The target was a DUF2283 domain-containing protein from unclassified Planctomycetota.

Target sequence: MDKTLKEIYELVSHFIKLPETKMWIDYDKEADVLYINFKRPQKATDSEMLDNGVLLRYKNDELVGITILEASKR

Starting nanobody, numbered sequentially along the chain: QVQLVESGGGVVQTGDSLMLSCTVSGHIPNVAALGWFRQTPRKQREFVAAIVVSDGETIYGNSVKGRFTVSRDNAKNMVYLRMNSLKPEDTAVYFCAVGLETKSPYAYLLNPKYWGQGTQVTVSS

Co-folded model of the target and the binder:
């Protein structure tokens, strides 16, 4: 089985549990930052940095994305 | 050439408010964000707040969100931190910081390029 397909299979049960039914995922390998966006076009106005380097991004109190700094170290 | 100078620190009581100011002087190309960090002697430096220059997005650490407000005055090259509802846990040296634009937005939140010398805030119980 292709490694890519195996990794996706392991994620399926988690994805279908999320309240969001659409998301766009972009991983910047050079910077090690994972962007998960729930809206397009996306623009945050207010964000919250959690202790572990996870950034919750909001527009007018609506969560529009999650940005994970140092993603490979999670 | 580049200097960040904090002011407004002091000793206050639990529940008080305090406003910190930071003057940014010198030419800094490619500024992405202006912000604040804090440190106690026994912990690593903690992100407090930042404001993104390009669009005004504000970013807060979860321990201060709802109590602290970051803002800036571009004409005066100033960045501010209004701290409301202060707690003893907010006692720290507060540093002004400047993050530069990189390929990855928000990466500057971990490693700003320029730092001030710090101002002490002490919150008595």
């Amino acid at each position: 089985m292709d490694k890519t397909l195996k990794e996706i299979y392991e994620l399926v049960s988690h994805f279908i549990k999320l309240p969001e039914t659409k998301m766009w995922i972009d991983y910047d390998k050079e910077a090690d930052v994972l962007y998960i966006n729930f809206k397009r076009p996306q623009k945050a106005t207010d964000s919250e940095m959690l202790d572990n380097g996870v950034l919750l991004r909001y527009k007018n109190d609506e969560l529009v994305g999650i940005t994970i700094l140092e993603a490979s170290k999670r | 050439q580049v200097q960040l100078v904090e002011s407004g620190g002091g000793v206050v009581q639990t529940g008080d408010s305090l406003m910190l100011s930071c003057t940014v002087s010198g030419h800094i190309p490619n500024v992405a964000a202006l912000g604040w960090f804090r440190q106690t002697p026994r912990k690593q430096r903690e992100f407090v707040a930042a404001i993104v220059v390009s669009d005004g997005e504000t970013i807060y650490g979860n321990s201060v969100k709802g109590r602290f407000t970051v803002s800036r005055d571009n004409a005066k090259n100033m960045v501010y931190l209004r701290m409301n509802s202060l707690k003893p846990e907010d006692t720290a040296v507060y540093f002004c910081a400047v993050g530069l634009e990189t390929k990855s937005p928000y990466a500057y939140l971990l490693n700003p390029k320029y730092w001030g010398q710090g101002t002490q805030v002490t919150v008595s119980s």

All structures were computed rather than measured, and each effect on binding reflects how a predictive model judged the interface.

The first round introduced T58R in CDR2 of the binder, and the predicted effect on affinity was beneficial. Arginine kept the backbone hydrogen bonds to target T45 and S47, while its long, cationic side chain added a salt bridge to target D46, a plausible source of the gain. Binder E57 also paired with target R57, although binder K65 lost its bridge to target D46 and binder S104 its hydrogen bond to target Y35. This variant became the parent sequence.

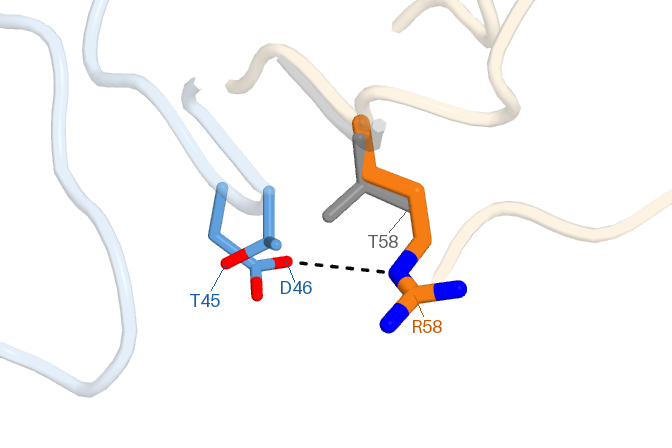
T58R beside target T45 and D46, with the old side chain in gray, the new one in orange and target residues in blue. In every panel, a dashed line is a polar contact in that particular model; the discussion ignores those that don't recur across predictions.

In the S104V variant, altered in CDR3, the modelled interaction with the target was strengthened. Serine had rested against target A31, whereas valine only grazed it, so the local contacts did not explain the gain. Binder Y106 did settle against target T67, which suggested a better seating of the loop. S104V joined T58R in the parent sequence.

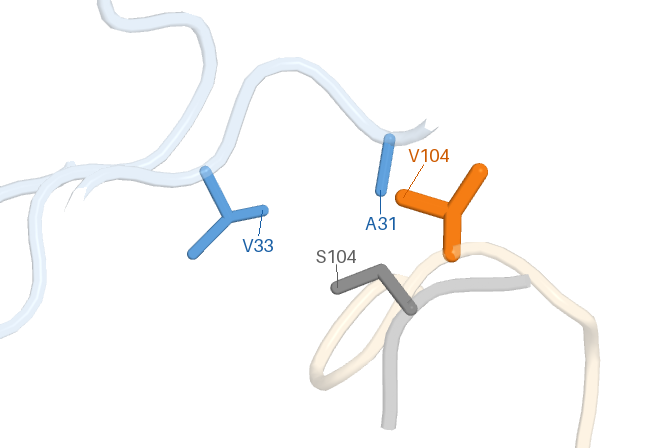
S104V with target A31 and V33.

Our calculations indicated that E57I, in CDR2, strongly disfavored complex formation. The glutamate had lain against target A44, hydrogen-bonded to target S47 and formed a salt bridge with target R57. Isoleucine can make neither polar interaction, which may account for the loss, but the variant could not be placed reliably on the target. It was discarded.

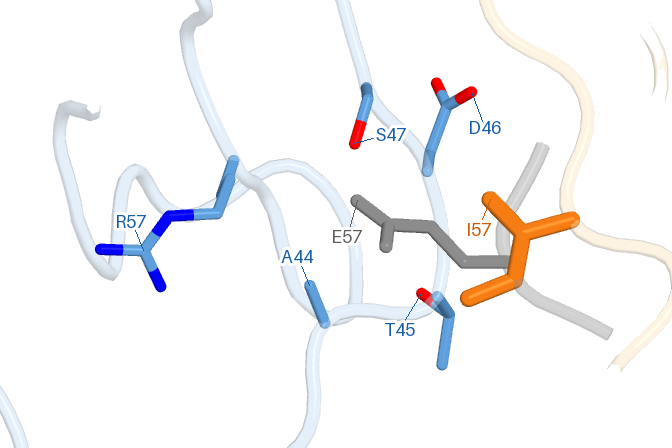
E57I among target A44, T45, D46, S47 and R57.

For K103R in CDR3, essentially no effect on affinity was expected. Lysine had only brushed target E30 and A31, and arginine formed a salt bridge with E30. Binder Y106, however, lost contact with target T67, and the new charge pair brought no net advantage. The parent sequence was retained.

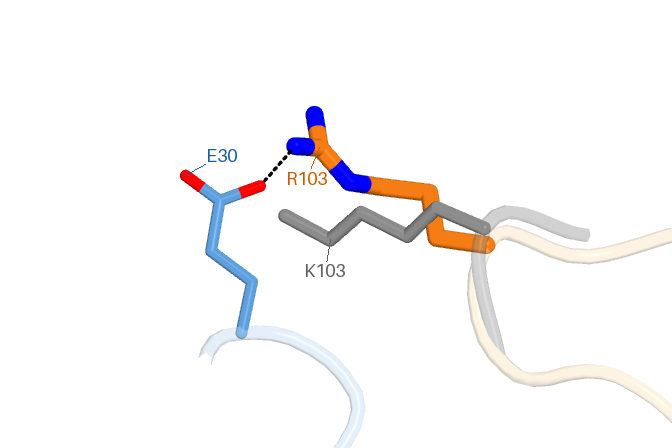
K103R next to target E30.

In the L34M variant, the predicted interaction was preserved. Neither hydrophobic side chain made a persistent contact with the target from this CDR1 position. Binder Y106 again parted from target T67, evidently at little cost, and the replacement was not kept.

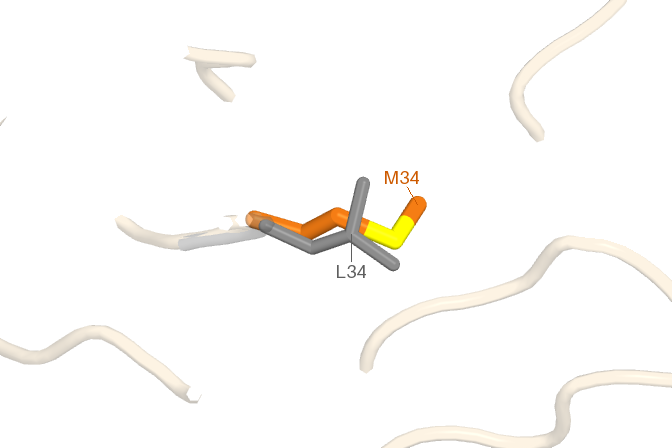
L34M, with no target residue near enough to be drawn.

The calculations indicated that E57T and Y106Q, introduced together, strongly disfavored complex formation. Threonine removed the CDR2 carboxylate that had engaged target S47 and R57. Glutamine removed the CDR3 tyrosine that had covered target L55, T67 and L69 and hydrogen-bonded to target R57. No dependable binding geometry emerged, and the loss could not be apportioned between the replacements. Both were dropped.

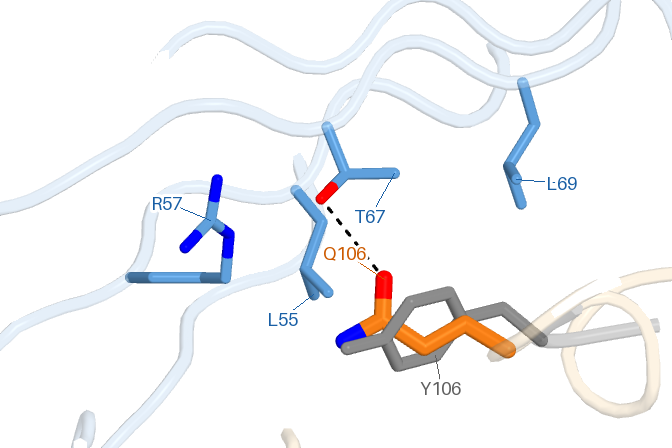
Y106Q with target L55, R57, T67 and L69.

The computed effect of E57P on affinity was severely detrimental. As with isoleucine, the binder found no convincing position on the target. Proline restricts the backbone, but the simpler inference, consistent with every replacement at this site, was that the polar contacts of glutamate were hard to substitute. The parent sequence kept E57.

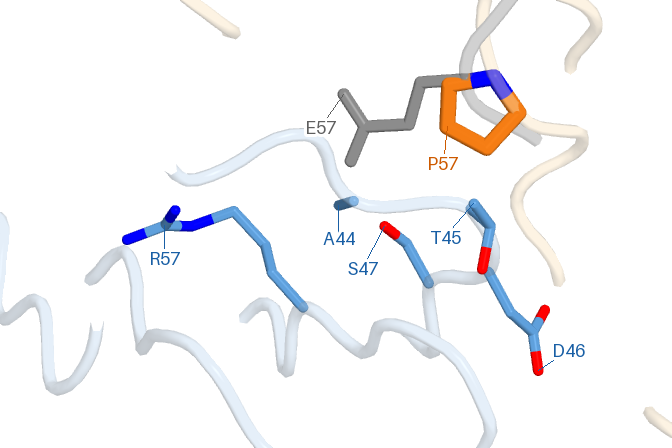
E57P among target A44, T45, D46, S47 and R57.

In the R58S variant, the interaction was predicted to be weakened. Serine maintained the backbone hydrogen bonds to target T45 and S47 but could not form the salt bridge to target D46. Binder K65 took up that bridge, apparently without compensating, and binder Y106 lost contact with target T67. Arginine was retained.

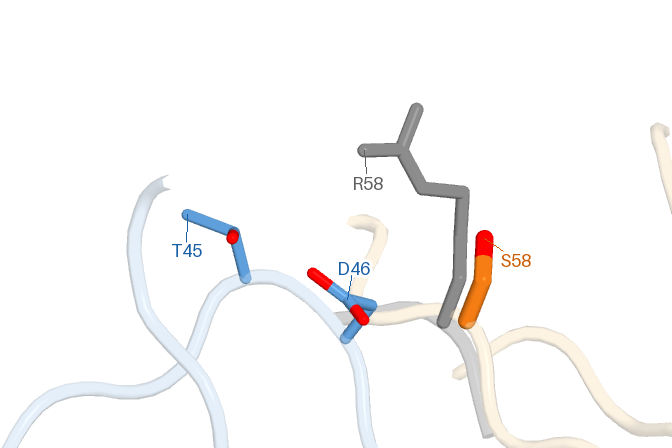
R58S beside target T45 and D46.

Our calculations indicated that the reversion R58T strongly disfavored complex formation, and it too was rejected. The changes seen with serine recurred. In addition, binder E57 met target T45, and binder framework residue E46 approached the like-charged target D51. That repulsion may have contributed to the larger penalty, although the loss of the arginine salt bridge was common to both variants.

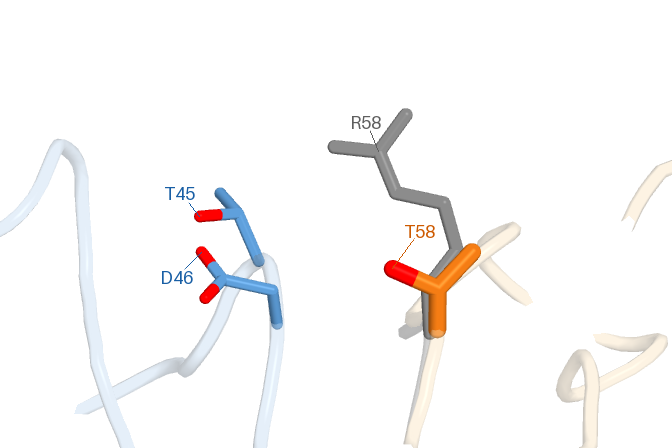
R58T beside target T45 and D46.

The combined effect of R58I and Y106L on predicted affinity was strongly detrimental. Isoleucine preserved the backbone pairing but gave up the bridge to target D46. Leucine touched only target L69, where tyrosine had also reached L55, T67 and R57. Either loss could have contributed, and neither replacement was carried forward.

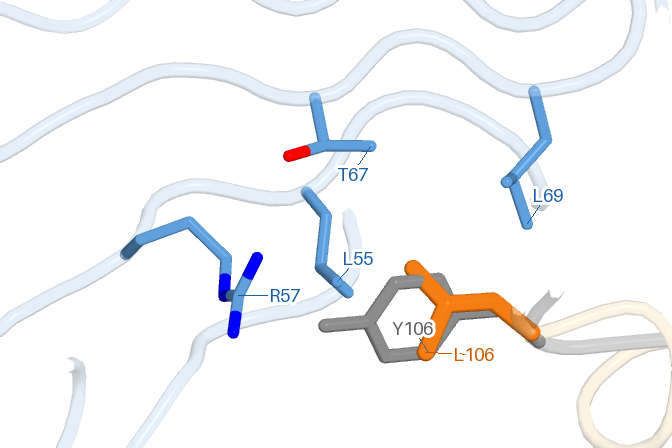
Y106L with target L55, R57, T67 and L69.

In the P105K variant, the modelled interaction was weakened. This CDR3 proline had made glancing contacts with target A31, V33, Y35 and L69, of which lysine kept only the one with Y35. Although binder Y106 gained packing against target R57, a flexible, charged residue probably suited this largely nonpolar patch less well than a rigid ring. Proline stayed in the parent sequence.

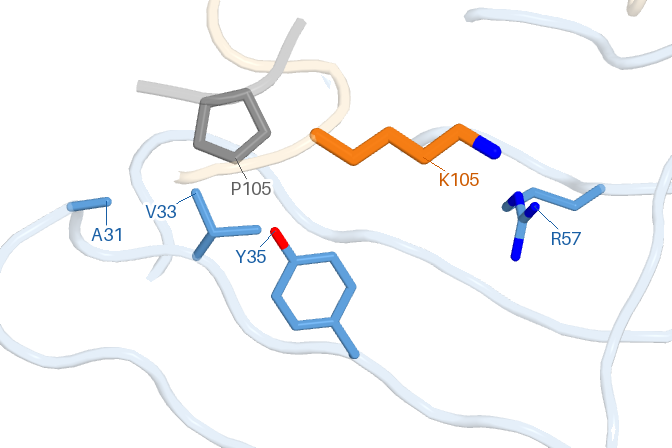
P105K near target A31, V33, Y35 and R57.

According to the calculations, Y106R disfavored complex formation. Arginine still lay against target L55 and L69, but it lost target T67 and exchanged the hydrogen bond with target R57 for a close approach of two positive charges, which was probably repulsive. A new contact between binder L109 and target L69 did not rescue the variant, and it was set aside.

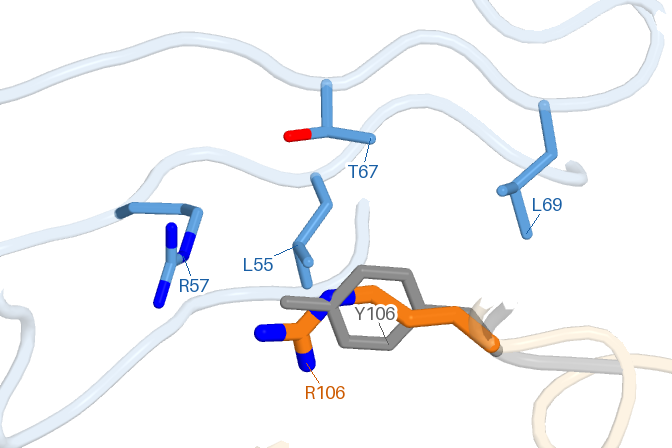
Y106R with target L55, R57, T67 and L69.

The expected effect of Y106N on affinity was severely detrimental. Asparagine retained only the contact with target L69, losing L55, T67 and the hydrogen bond to R57. A short, polar side chain seemed unable to span this surface of the target's sheet, and the tyrosine was kept.

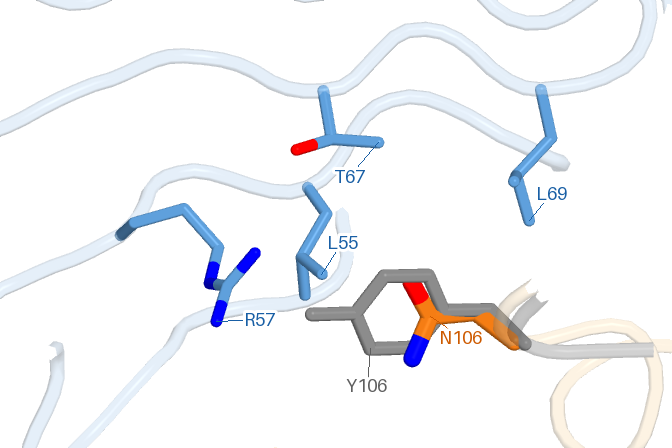
Y106N with target L55, R57, T67 and L69.

In the Y106F variant, the computed interaction was preserved. Phenylalanine covered target L55, T67 and L69 and leaned against target R57 in place of the hydrogen bond, while binder E57 gained contact with target T45. The aromatic ring therefore appeared to matter more than the hydroxyl. Without a clear gain, the parent sequence stood.

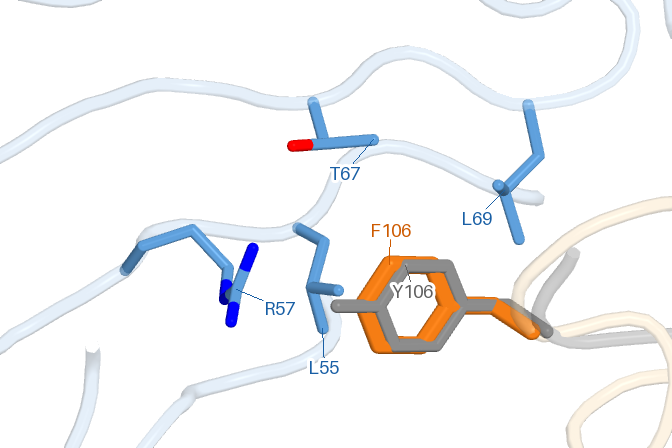
Y106F with target L55, R57, T67 and L69.

Our calculations indicated that G56F, in CDR2, was neutral toward complex formation. Like glycine, phenylalanine made only marginal contact with target T45, so the added bulk seemingly found no surface to cover. It was not adopted.

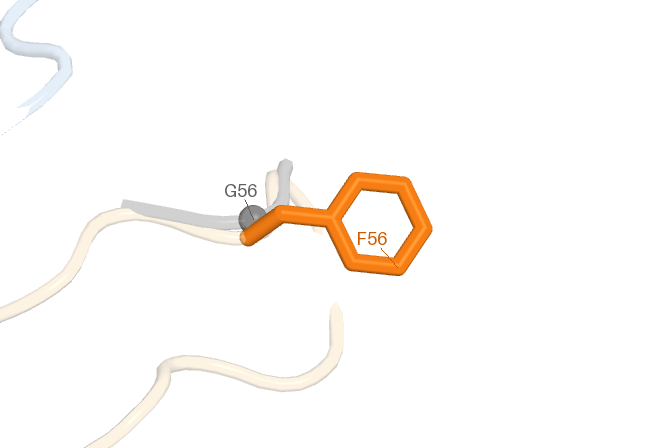
G56F, with no target residue near enough to be drawn.

G99F and K103R were introduced together in CDR3, and their predicted effect on affinity was beneficial. Position 99 had no stable target contact before or after, while R103 replaced the light contacts of lysine with salt bridges to target D28 and E30. Binder E57 and V104 gained contacts with target T45 and D28, respectively, and the backbone of binder P105 hydrogen-bonded to target Y35. In exchange, binder E57 and Y106 lost their polar bonds to target R57, and Y106 left target L69. Since K103R alone had been neutral, F99 may have helped by reshaping the loop, but it was never examined separately. Both replacements were kept.

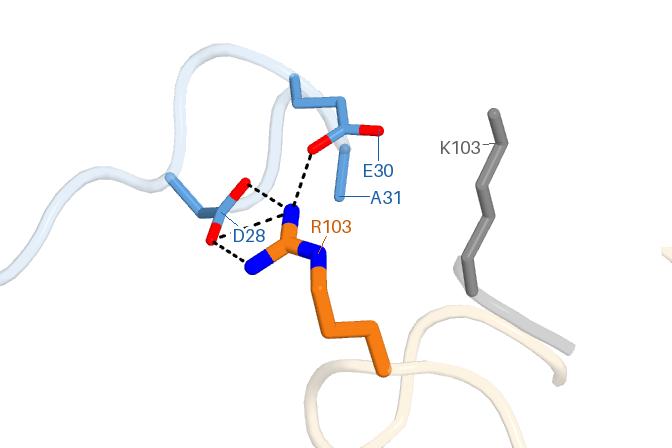
K103R with target D28, E30 and A31.

The best design overall thus carried T58R, G99F, K103R and V104 from the S104V replacement. It was predicted to bind far better than the starting nanobody, although its interface was modelled with only moderate confidence.

Final sequence: QVQLVESGGGVVQTGDSLMLSCTVSGHIPNVAALGWFRQTPRKQREFVAAIVVSDGERIYGNSVKGRFTVSRDNAKNMVYLRMNSLKPEDTAVYFCAVFLETRVPYAYLLNPKYWGQGTQVTVSS

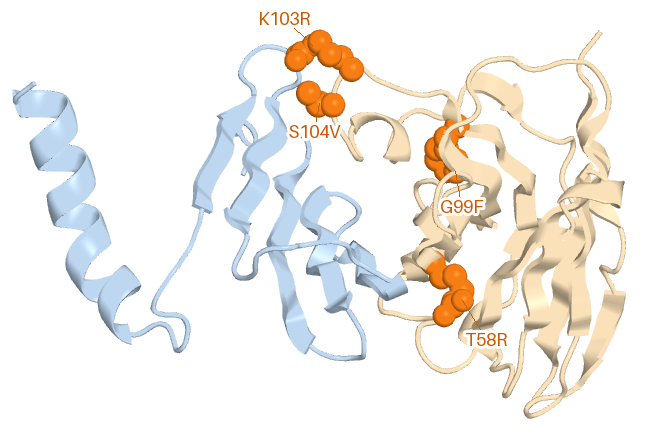
The final complex, with the target in pale blue, the binder in pale orange and side chains that differ from the start as orange spheres.

Taken together, the predictions favored a binder that paired its backbone with target T45, S47 and M49 through positions 58, 60 and 62. Binder F47 and L109 against target M49, K65 opposite target E48, and L110 against target L69 and E70 extended this interface, though none was varied. The preferred side chains in CDR2 were arginine at 58, facing target D46, and glutamate at 57, bonded to target S47. Its bridge to target R57 appeared dispensable. In CDR3, the predictions favored an aromatic ring at 106 over target L55, R57 and T67, and valine and proline at 104 and 105 near target Y35. Arginine at 103, opposite the acidic target D28 and E30, was favored when accompanied by phenylalanine at 99. They argued against uncharged residues at 57 or 58, lysine at 105, and small polar or cationic residues at 106, and they offered no reward for the hydrophobic replacements at 34 and 56.